Mutating a helical minibinder against a bacterial lipoyl-binding domain-containing protein

The target is a bacterial lipoyl-binding domain-containing protein.

Target sequence: MGSYKDKTNEPVEQITVEEDILVISVSGKIFDVVGDIENIDLPEEGSEIEAGDILATVVGSEEELELKAPVSGTILEVNDLFSEEITKTKNNPQSYEWLVRMEPQDPEDLVKFED

Starting binder: NREIMITRIRLRGLRRQHRNLRLQAHASARAAGGRNTKAVRRLARRQKRAQMAVLKQAKPAYRRLDRLLREAQQ

Backbone model:
């Protein structure tokens, strides 16, 4: 009972606020969703993106996962070491590795993710 | 932690510089009113290069911040 609830309620994607920007992160649970990671398509640093656009695509041996932009804004940084670093969390689905840092076009959008 | 604070201060400055350059580029584009002359294109390229130079400076600072924050959690 408890393990299924924890498993079903734990998101693969996490969005957090770091100062005045958003950090989009992914848990080691990603391997359960896509299998072995074969490729990751990341956005170009400095590019502008619209809410709902594909932010990143994780292509795995079993499945493909599209991560969507949570808000419109600008891509500040992408993690070129993501594949290497996420592998370290493979056995810990509660651990997250950052994928993208972005600045919302509208700073008020930060309120949606502040805790 | 002094190192975290110093790194955050640097990143705030770089983010402010980047935002100002982006706003300036948007203003220049509005002033051009859709014109696509050689001068307009040259200015846009220069402004984009300036923006990217700031992001390039920010990248190692974010990596340092990530490292420092991970160490502080242990």
């Amino acid at each position: 009972m408890g393990s299924y609830k924890d498993k079903t309620n734990e998101p693969v994607e996490q969005i957090t606020v770091e100062e005045d920007i958003l950090v989009i992160s992914v848990s080691g649970k990603i391997f359960d969703v896509v299998g072995d990671i074969e490729n990751i398509d990341l956005p170009e640093e400095g590019s502008e993106i619209e809410a709902g656009d594909i932010l990143a695509t994780v292509v795995g041996s079993e499945e493909e996962l599209e991560l969507k932009a949570p808000v419109s804004g600008t891509i500040l940084e992408v993690n070129d070491l993501f594949s290497e670093e996420i592998t370290k969390t493979k056995n810990n689905p509660q651990s997250y590795e950052w994928l993208v840092r972005m600045e919302p076009q509208d700073p008020e959008d930060l309120v949606k993710f502040e805790d | 932690n002094r190192e975290i604070m110093i790194t955050r201060i640097r990143l705030r400055g770089l983010r402010r510089q980047h935002r100002n350059l982006r706003l300036q580029a948007h203003a220049s584009a509005r002033a051009a009113g859709g014109r696509n002359t050689k001068a307009v294109r040259r200015l846009a390229r220069r402004q984009k290069r300036a923006q990217m130079a700031v992001l390039k400076q920010a990248k190692p600072a974010y990596r340092r911040l990530d490292r420092l924050l991970r160490e502080a959690q242990q």

All structures and binding outcomes here are computational predictions, and none has been measured.

The first candidate, K59E+R63K, ranks far lower than the starting design, which remains the reference. Both positions lie on the binder's second helix. K59 forms salt bridges with the target's E45 and E77 and hydrogen bonds to the backbone of V78, while R63 pairs with the target's D80. The candidate cannot be placed reliably on the target, so its contacts are unknown. A glutamate facing those carboxylates is the likelier problem, since R63K keeps its charge, but the mutations are not tested separately.

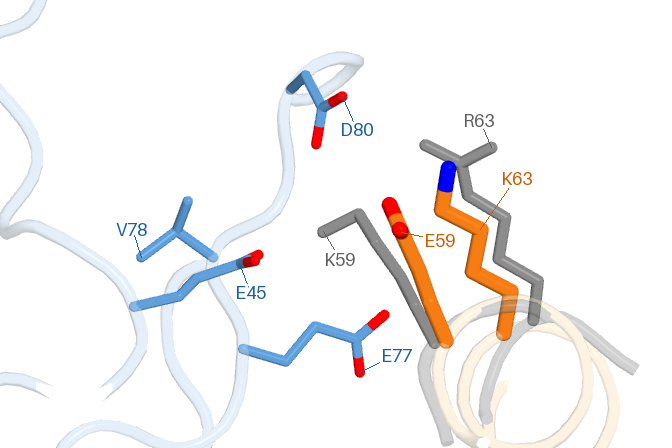
K59E+R63K laid onto the earlier design's pose, with old side chains in gray, new ones in orange and the target's E45, E77, V78 and D80 in blue. Each close-up shows one of several predicted models, with close polar atoms joined by dashes; some don't hold up in repeat predictions, and the text doesn't count them.

With H26K+A61L, predicted affinity rises, and this becomes the reference. On the first helix, H26 hydrogen bonds to the target's E48, and lysine turns that into a salt bridge. The binder's R12 also settles against the target's E19. Position 61, on the second helix, has no consistent contact with the target as either alanine or leucine. The new charge pair may help, or leucine may act within the binder, and neither mutation can take the credit alone.

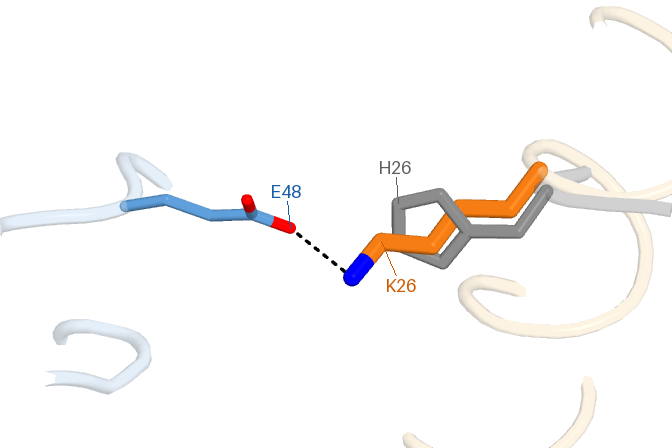
H26K beside the target's E48.

Y62R ranks lower and is dropped. The tyrosine, on the second helix, lies against the target's I21, E77 and R101. Arginine still touches the last two and gains a salt bridge with the target's E18, but it gives up I21 and brings a positive charge close to R101. Both recent gains, at binder positions 12 and 26, also disappear. A neutral ring seems better suited to a patch that holds both charges.

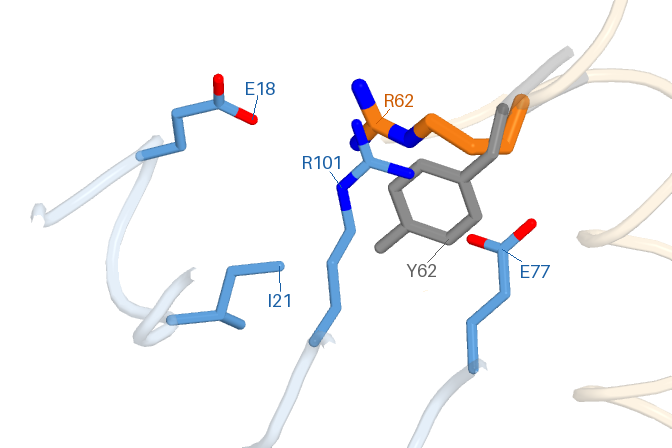
Y62R among the target's E18, I21, E77 and R101.

Predicted binding is sharply reduced by D66E, so the reference stands. D66, further along the second helix, hydrogen bonds to the target's W98 and forms a salt bridge with its R101. Glutamate keeps the charge and adds just one methylene, yet no trustworthy binding mode emerges. The inference is that these partners need the carboxylate at the shorter reach of aspartate.

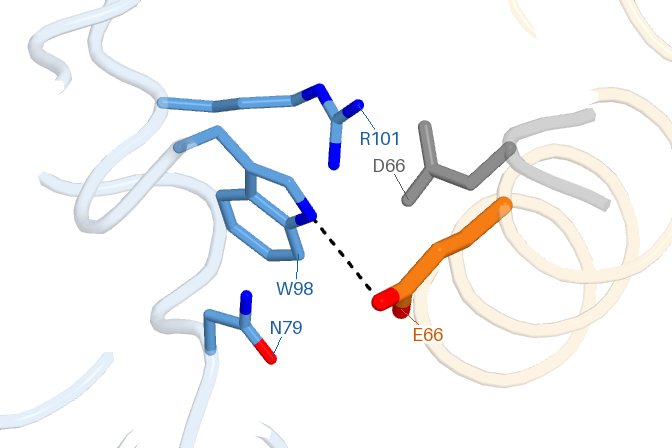
D66E near the target's N79, W98 and R101.

R15N improves predicted binding and is carried forward. R15, on the first helix, forms salt bridges with the target's loop residues E19 and D20 and rests on I21 and L76. Asparagine keeps only the I21 contact and adds a hydrogen bond to the backbone of E19.

The neighbors rearrange too. The binder's H18 now lies against the target's L76 and hydrogen bonds to E103, and the binder's R12 gains contact with D20. Meanwhile, the salt bridges from binder R12 to target E19 and from binder R19 to target E103 are lost, as is binder R22's contact with target T74. A smaller side chain may let the helix seat more snugly, which could outweigh the lost charge pairs.

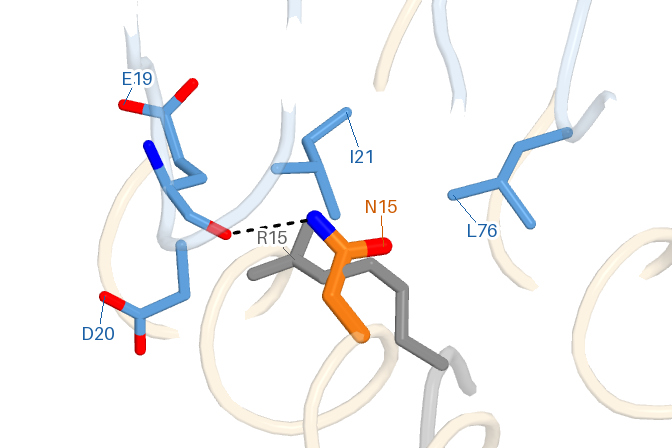
R15N with the target's E19, D20, I21 and L76.

On this new reference, Y62R ranks far worse and is set aside. Arginine touches the target's E77 and R101, as tyrosine does, and adds a salt bridge with E77, but it again sits close to R101's positive charge. The binder's H18 leaves the target's L76, and its K48 and M52 both lose hold of the target's G46. The disturbance thus reaches both helices.

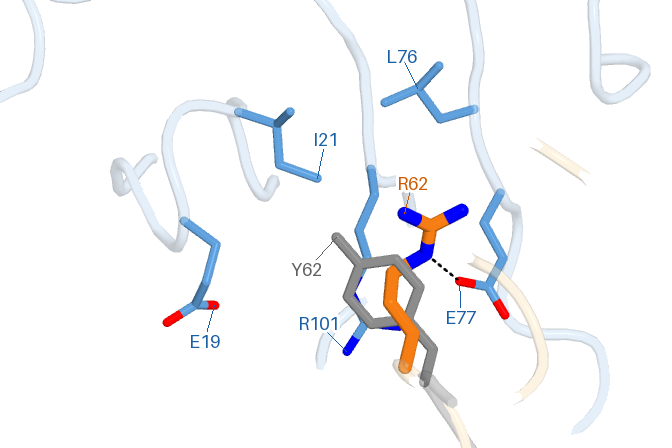
Y62R with the target's E19, I21, L76, E77 and R101.

S28Q is predicted to be harmless, ranking about level with the reference, and is not adopted. Neither serine nor glutamine at this first-helix position makes lasting contact with the target, so swapping one neutral polar side chain for another probably has little to act on.

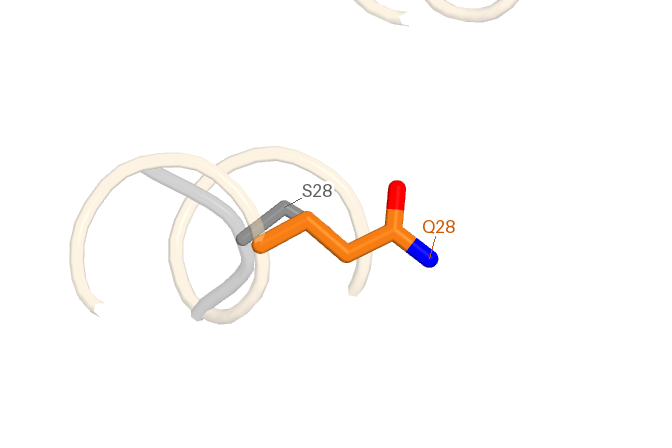
S28Q, with no target residue near enough to be drawn.

K59V makes predicted affinity fall steeply, and the lysine stays. In the current reference, K59 forms a salt bridge with the target's E45. Valine is short, uncharged and a poor helix former, and the candidate has no dependable docked position. Simply removing the lysine appears to be costly, even without putting a negative charge in its place.

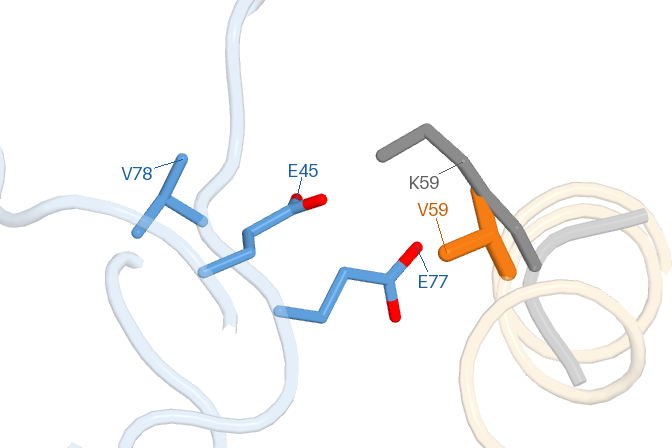
K59V laid onto the earlier design's pose, near the target's E45, E77 and V78.

D66E, now in the background containing N15, again ranks far lower and is rejected. The aspartate still holds the target's W98 and R101, and the glutamate version again yields no credible complex. Getting the same result in a different background strengthens the case that length matters here as well as charge.

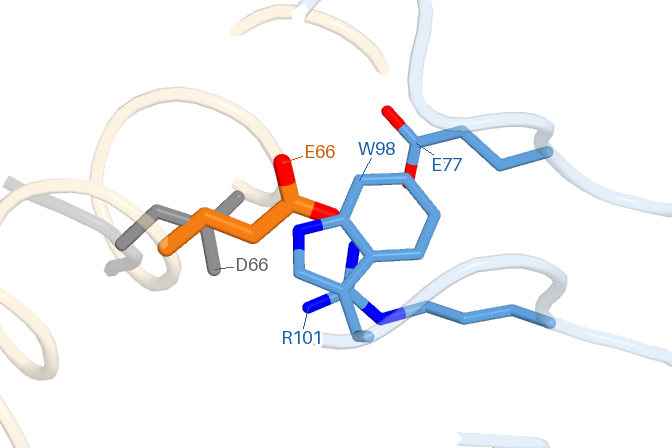
D66E laid onto the earlier design's pose, near the target's E77, W98 and R101.

K59H is predicted to be very harmful, leaving the reference as it is. Histidine is polar, but it is shorter than lysine and mostly uncharged at neutral pH, so it is a poor substitute in the salt bridge with the target's E45. Its placement on the target is too uncertain to read. Glutamate, valine and histidine all lack a long, positively charged side chain, which is plausibly what this position needs.

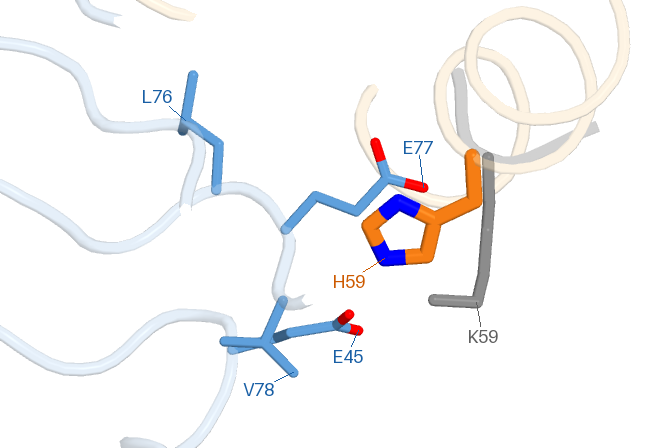
K59H laid onto the earlier design's pose, near the target's E45, L76, E77 and V78.

R8F+R70K ranks far worse and is discarded. R8, early in the first helix, lies along the target's E19 and forms a salt bridge with it, while R70, late in the second, only grazes the target's E85. No convincing complex is predicted for the candidate. Phenylalanine cannot pair with a carboxylate, which makes R8F the stronger suspect, although a contribution from R70K cannot be excluded.

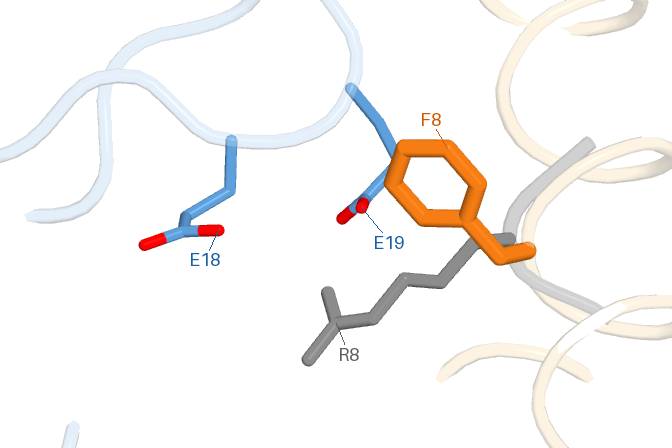
R8F laid onto the earlier design's pose, beside the target's E18 and E19.

Predicted affinity drops a long way with R22L, so the arginine is retained. This first-helix residue pairs with the target's E48 in the starting design, but by now it lies against E103, forms a salt bridge with it and hydrogen bonds to the backbone of P104 and Q105. Leucine can supply none of those polar interactions, which probably explains why the candidate finds no well-defined position on the target.

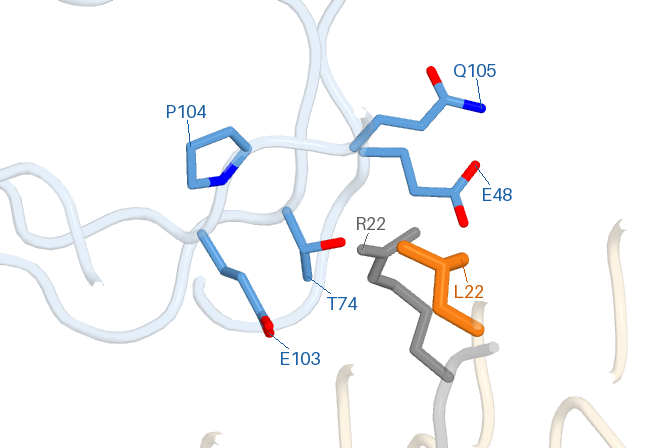
R22L with the target's E48, T74, E103, P104 and Q105.

K26E ranks higher and becomes the reference. The lysine no longer pairs with the target's E48 at this stage and only brushes Q105, as does the glutamate. Elsewhere, the binder's R19 gains a backbone hydrogen bond with the target's E103. The contacts at position 26 do not explain the improvement. Glutamate might steady a helix crowded with positive charges, but that is conjecture. The earlier salt bridge to E48 is apparently dispensable.

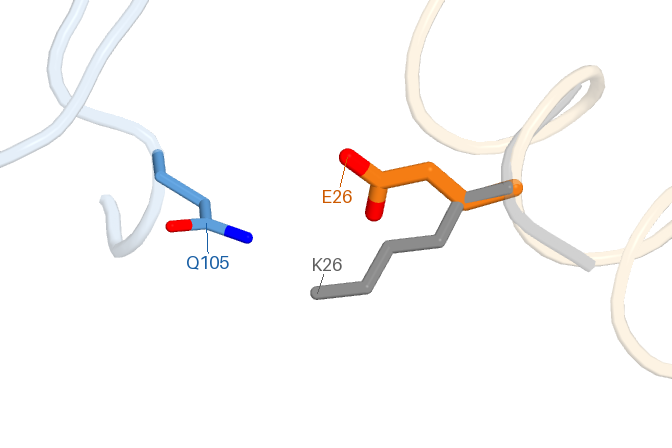
K26E beside the target's Q105.

S28Q+Y62R reduces predicted binding, and neither mutation is kept. Position 28 remains clear of the target. R62 gives up tyrosine's contact with the target's E77 and pairs with E19, while still lying against the like-charged R101. The binder's R16 gains contact with the target's D20, but binder H18, R19 and K48 lose contacts with target L76, E103 and G46, respectively. Since S28Q alone is neutral in the previous reference, Y62R is the probable cause.

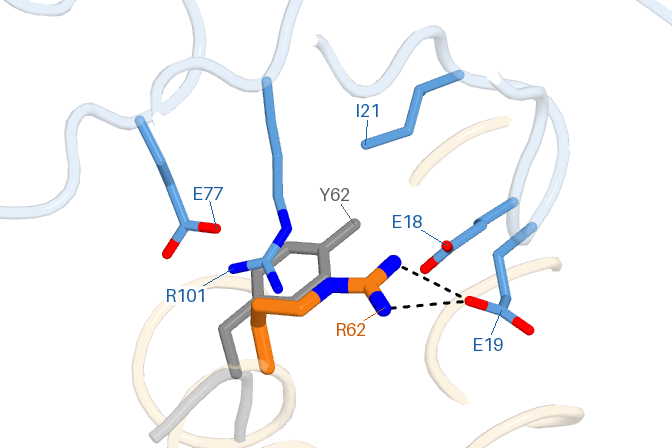
Y62R with the target's E18, E19, I21, E77 and R101.

N15Y ranks much lower, and asparagine stays. Tyrosine rests on the target's I21 and L76 but loses the hydrogen bond to the E19 backbone. The binder's R12 trades its close fit against target E19 and D20 for a salt bridge with E19, and binder H18 loses its hydrogen bond to target E103. New contacts from binder M52 and K59 to target E45 and E77 do not compensate. Arginine and tyrosine both reach L76 and both rank below asparagine, suggesting that bulk here interferes with how the helix sits.

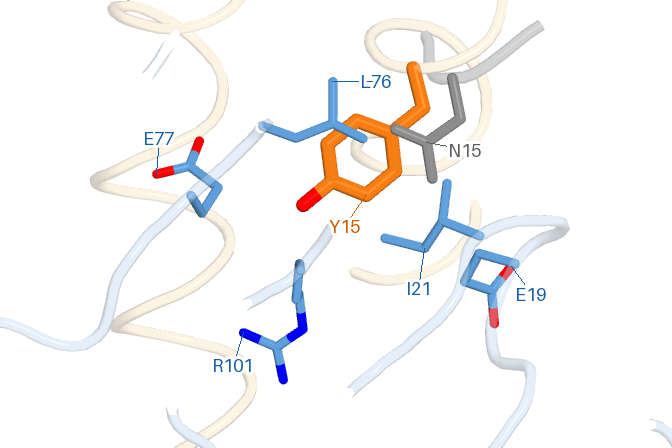
N15Y with the target's E19, I21, L76, E77 and R101.

Y62R by itself ranks worse than the current reference and is not taken up. Arginine forms a salt bridge with the target's E77 but once more lies against R101. The binder's K59 and R63 also gain contacts with E77, and its L11 meets the target's E19, while binder H18 and M52 lose target L76 and G46. Whichever glutamate R62 pairs with, the nearby like charge persists, making repulsion from R101 a reasonable explanation in every background.

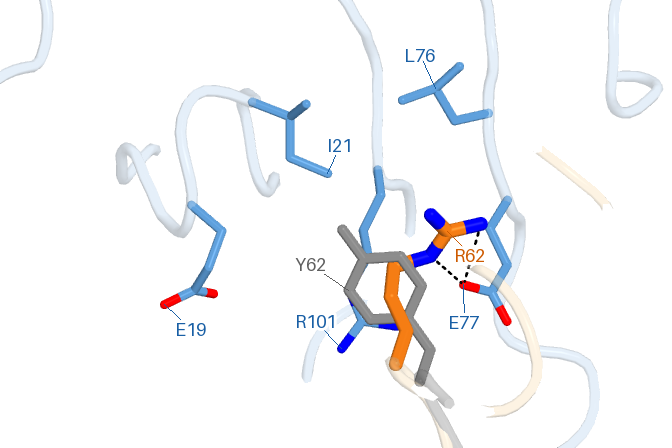
Y62R with the target's E19, I21, L76, E77 and R101.

The best design overall is the starting binder with R15N+H26E+A61L. It ranks far higher than the start, and its interface is predicted with confidence.

Final binder: NREIMITRIRLRGLNRQHRNLRLQAEASARAAGGRNTKAVRRLARRQKRAQMAVLKQAKPLYRRLDRLLREAQQ

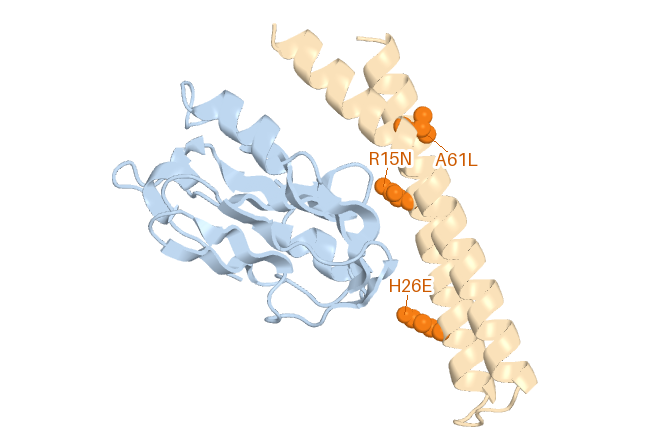
The final complex, with the target in pale blue, the binder in pale orange and the side chains that differ from the start as orange spheres.

Against this largely acidic surface, the predictions favor long, positive side chains at particular binder positions: R22 at the target's E103 and the neighboring backbone, K59 at E45 and, less certainly, R8 at E19. At binder position 15 they favor a small polar residue that can hydrogen bond to the backbone of the target's E19. Around the target's R101 they favor the neutral ring of Y62 and the short carboxylate of D66, which also engages the target's W98.

The binder's R12, H18, R19, K48, M52 and L55 complete the modelled interface but are not mutated, so their preferences are untested. Position 28 tolerates glutamine, glutamate is favored over lysine at 26 for unclear reasons, and the contribution of L61 is unresolved.

The predictions argue against removing the positive charge at binder position 22 or 59, adding one at 62, lengthening the acid at 66 or putting a bulky residue at 15. An extra salt bridge is a poor guide on its own, because arginine at both 15 and 62 makes such bridges and still ranks below a neutral residue.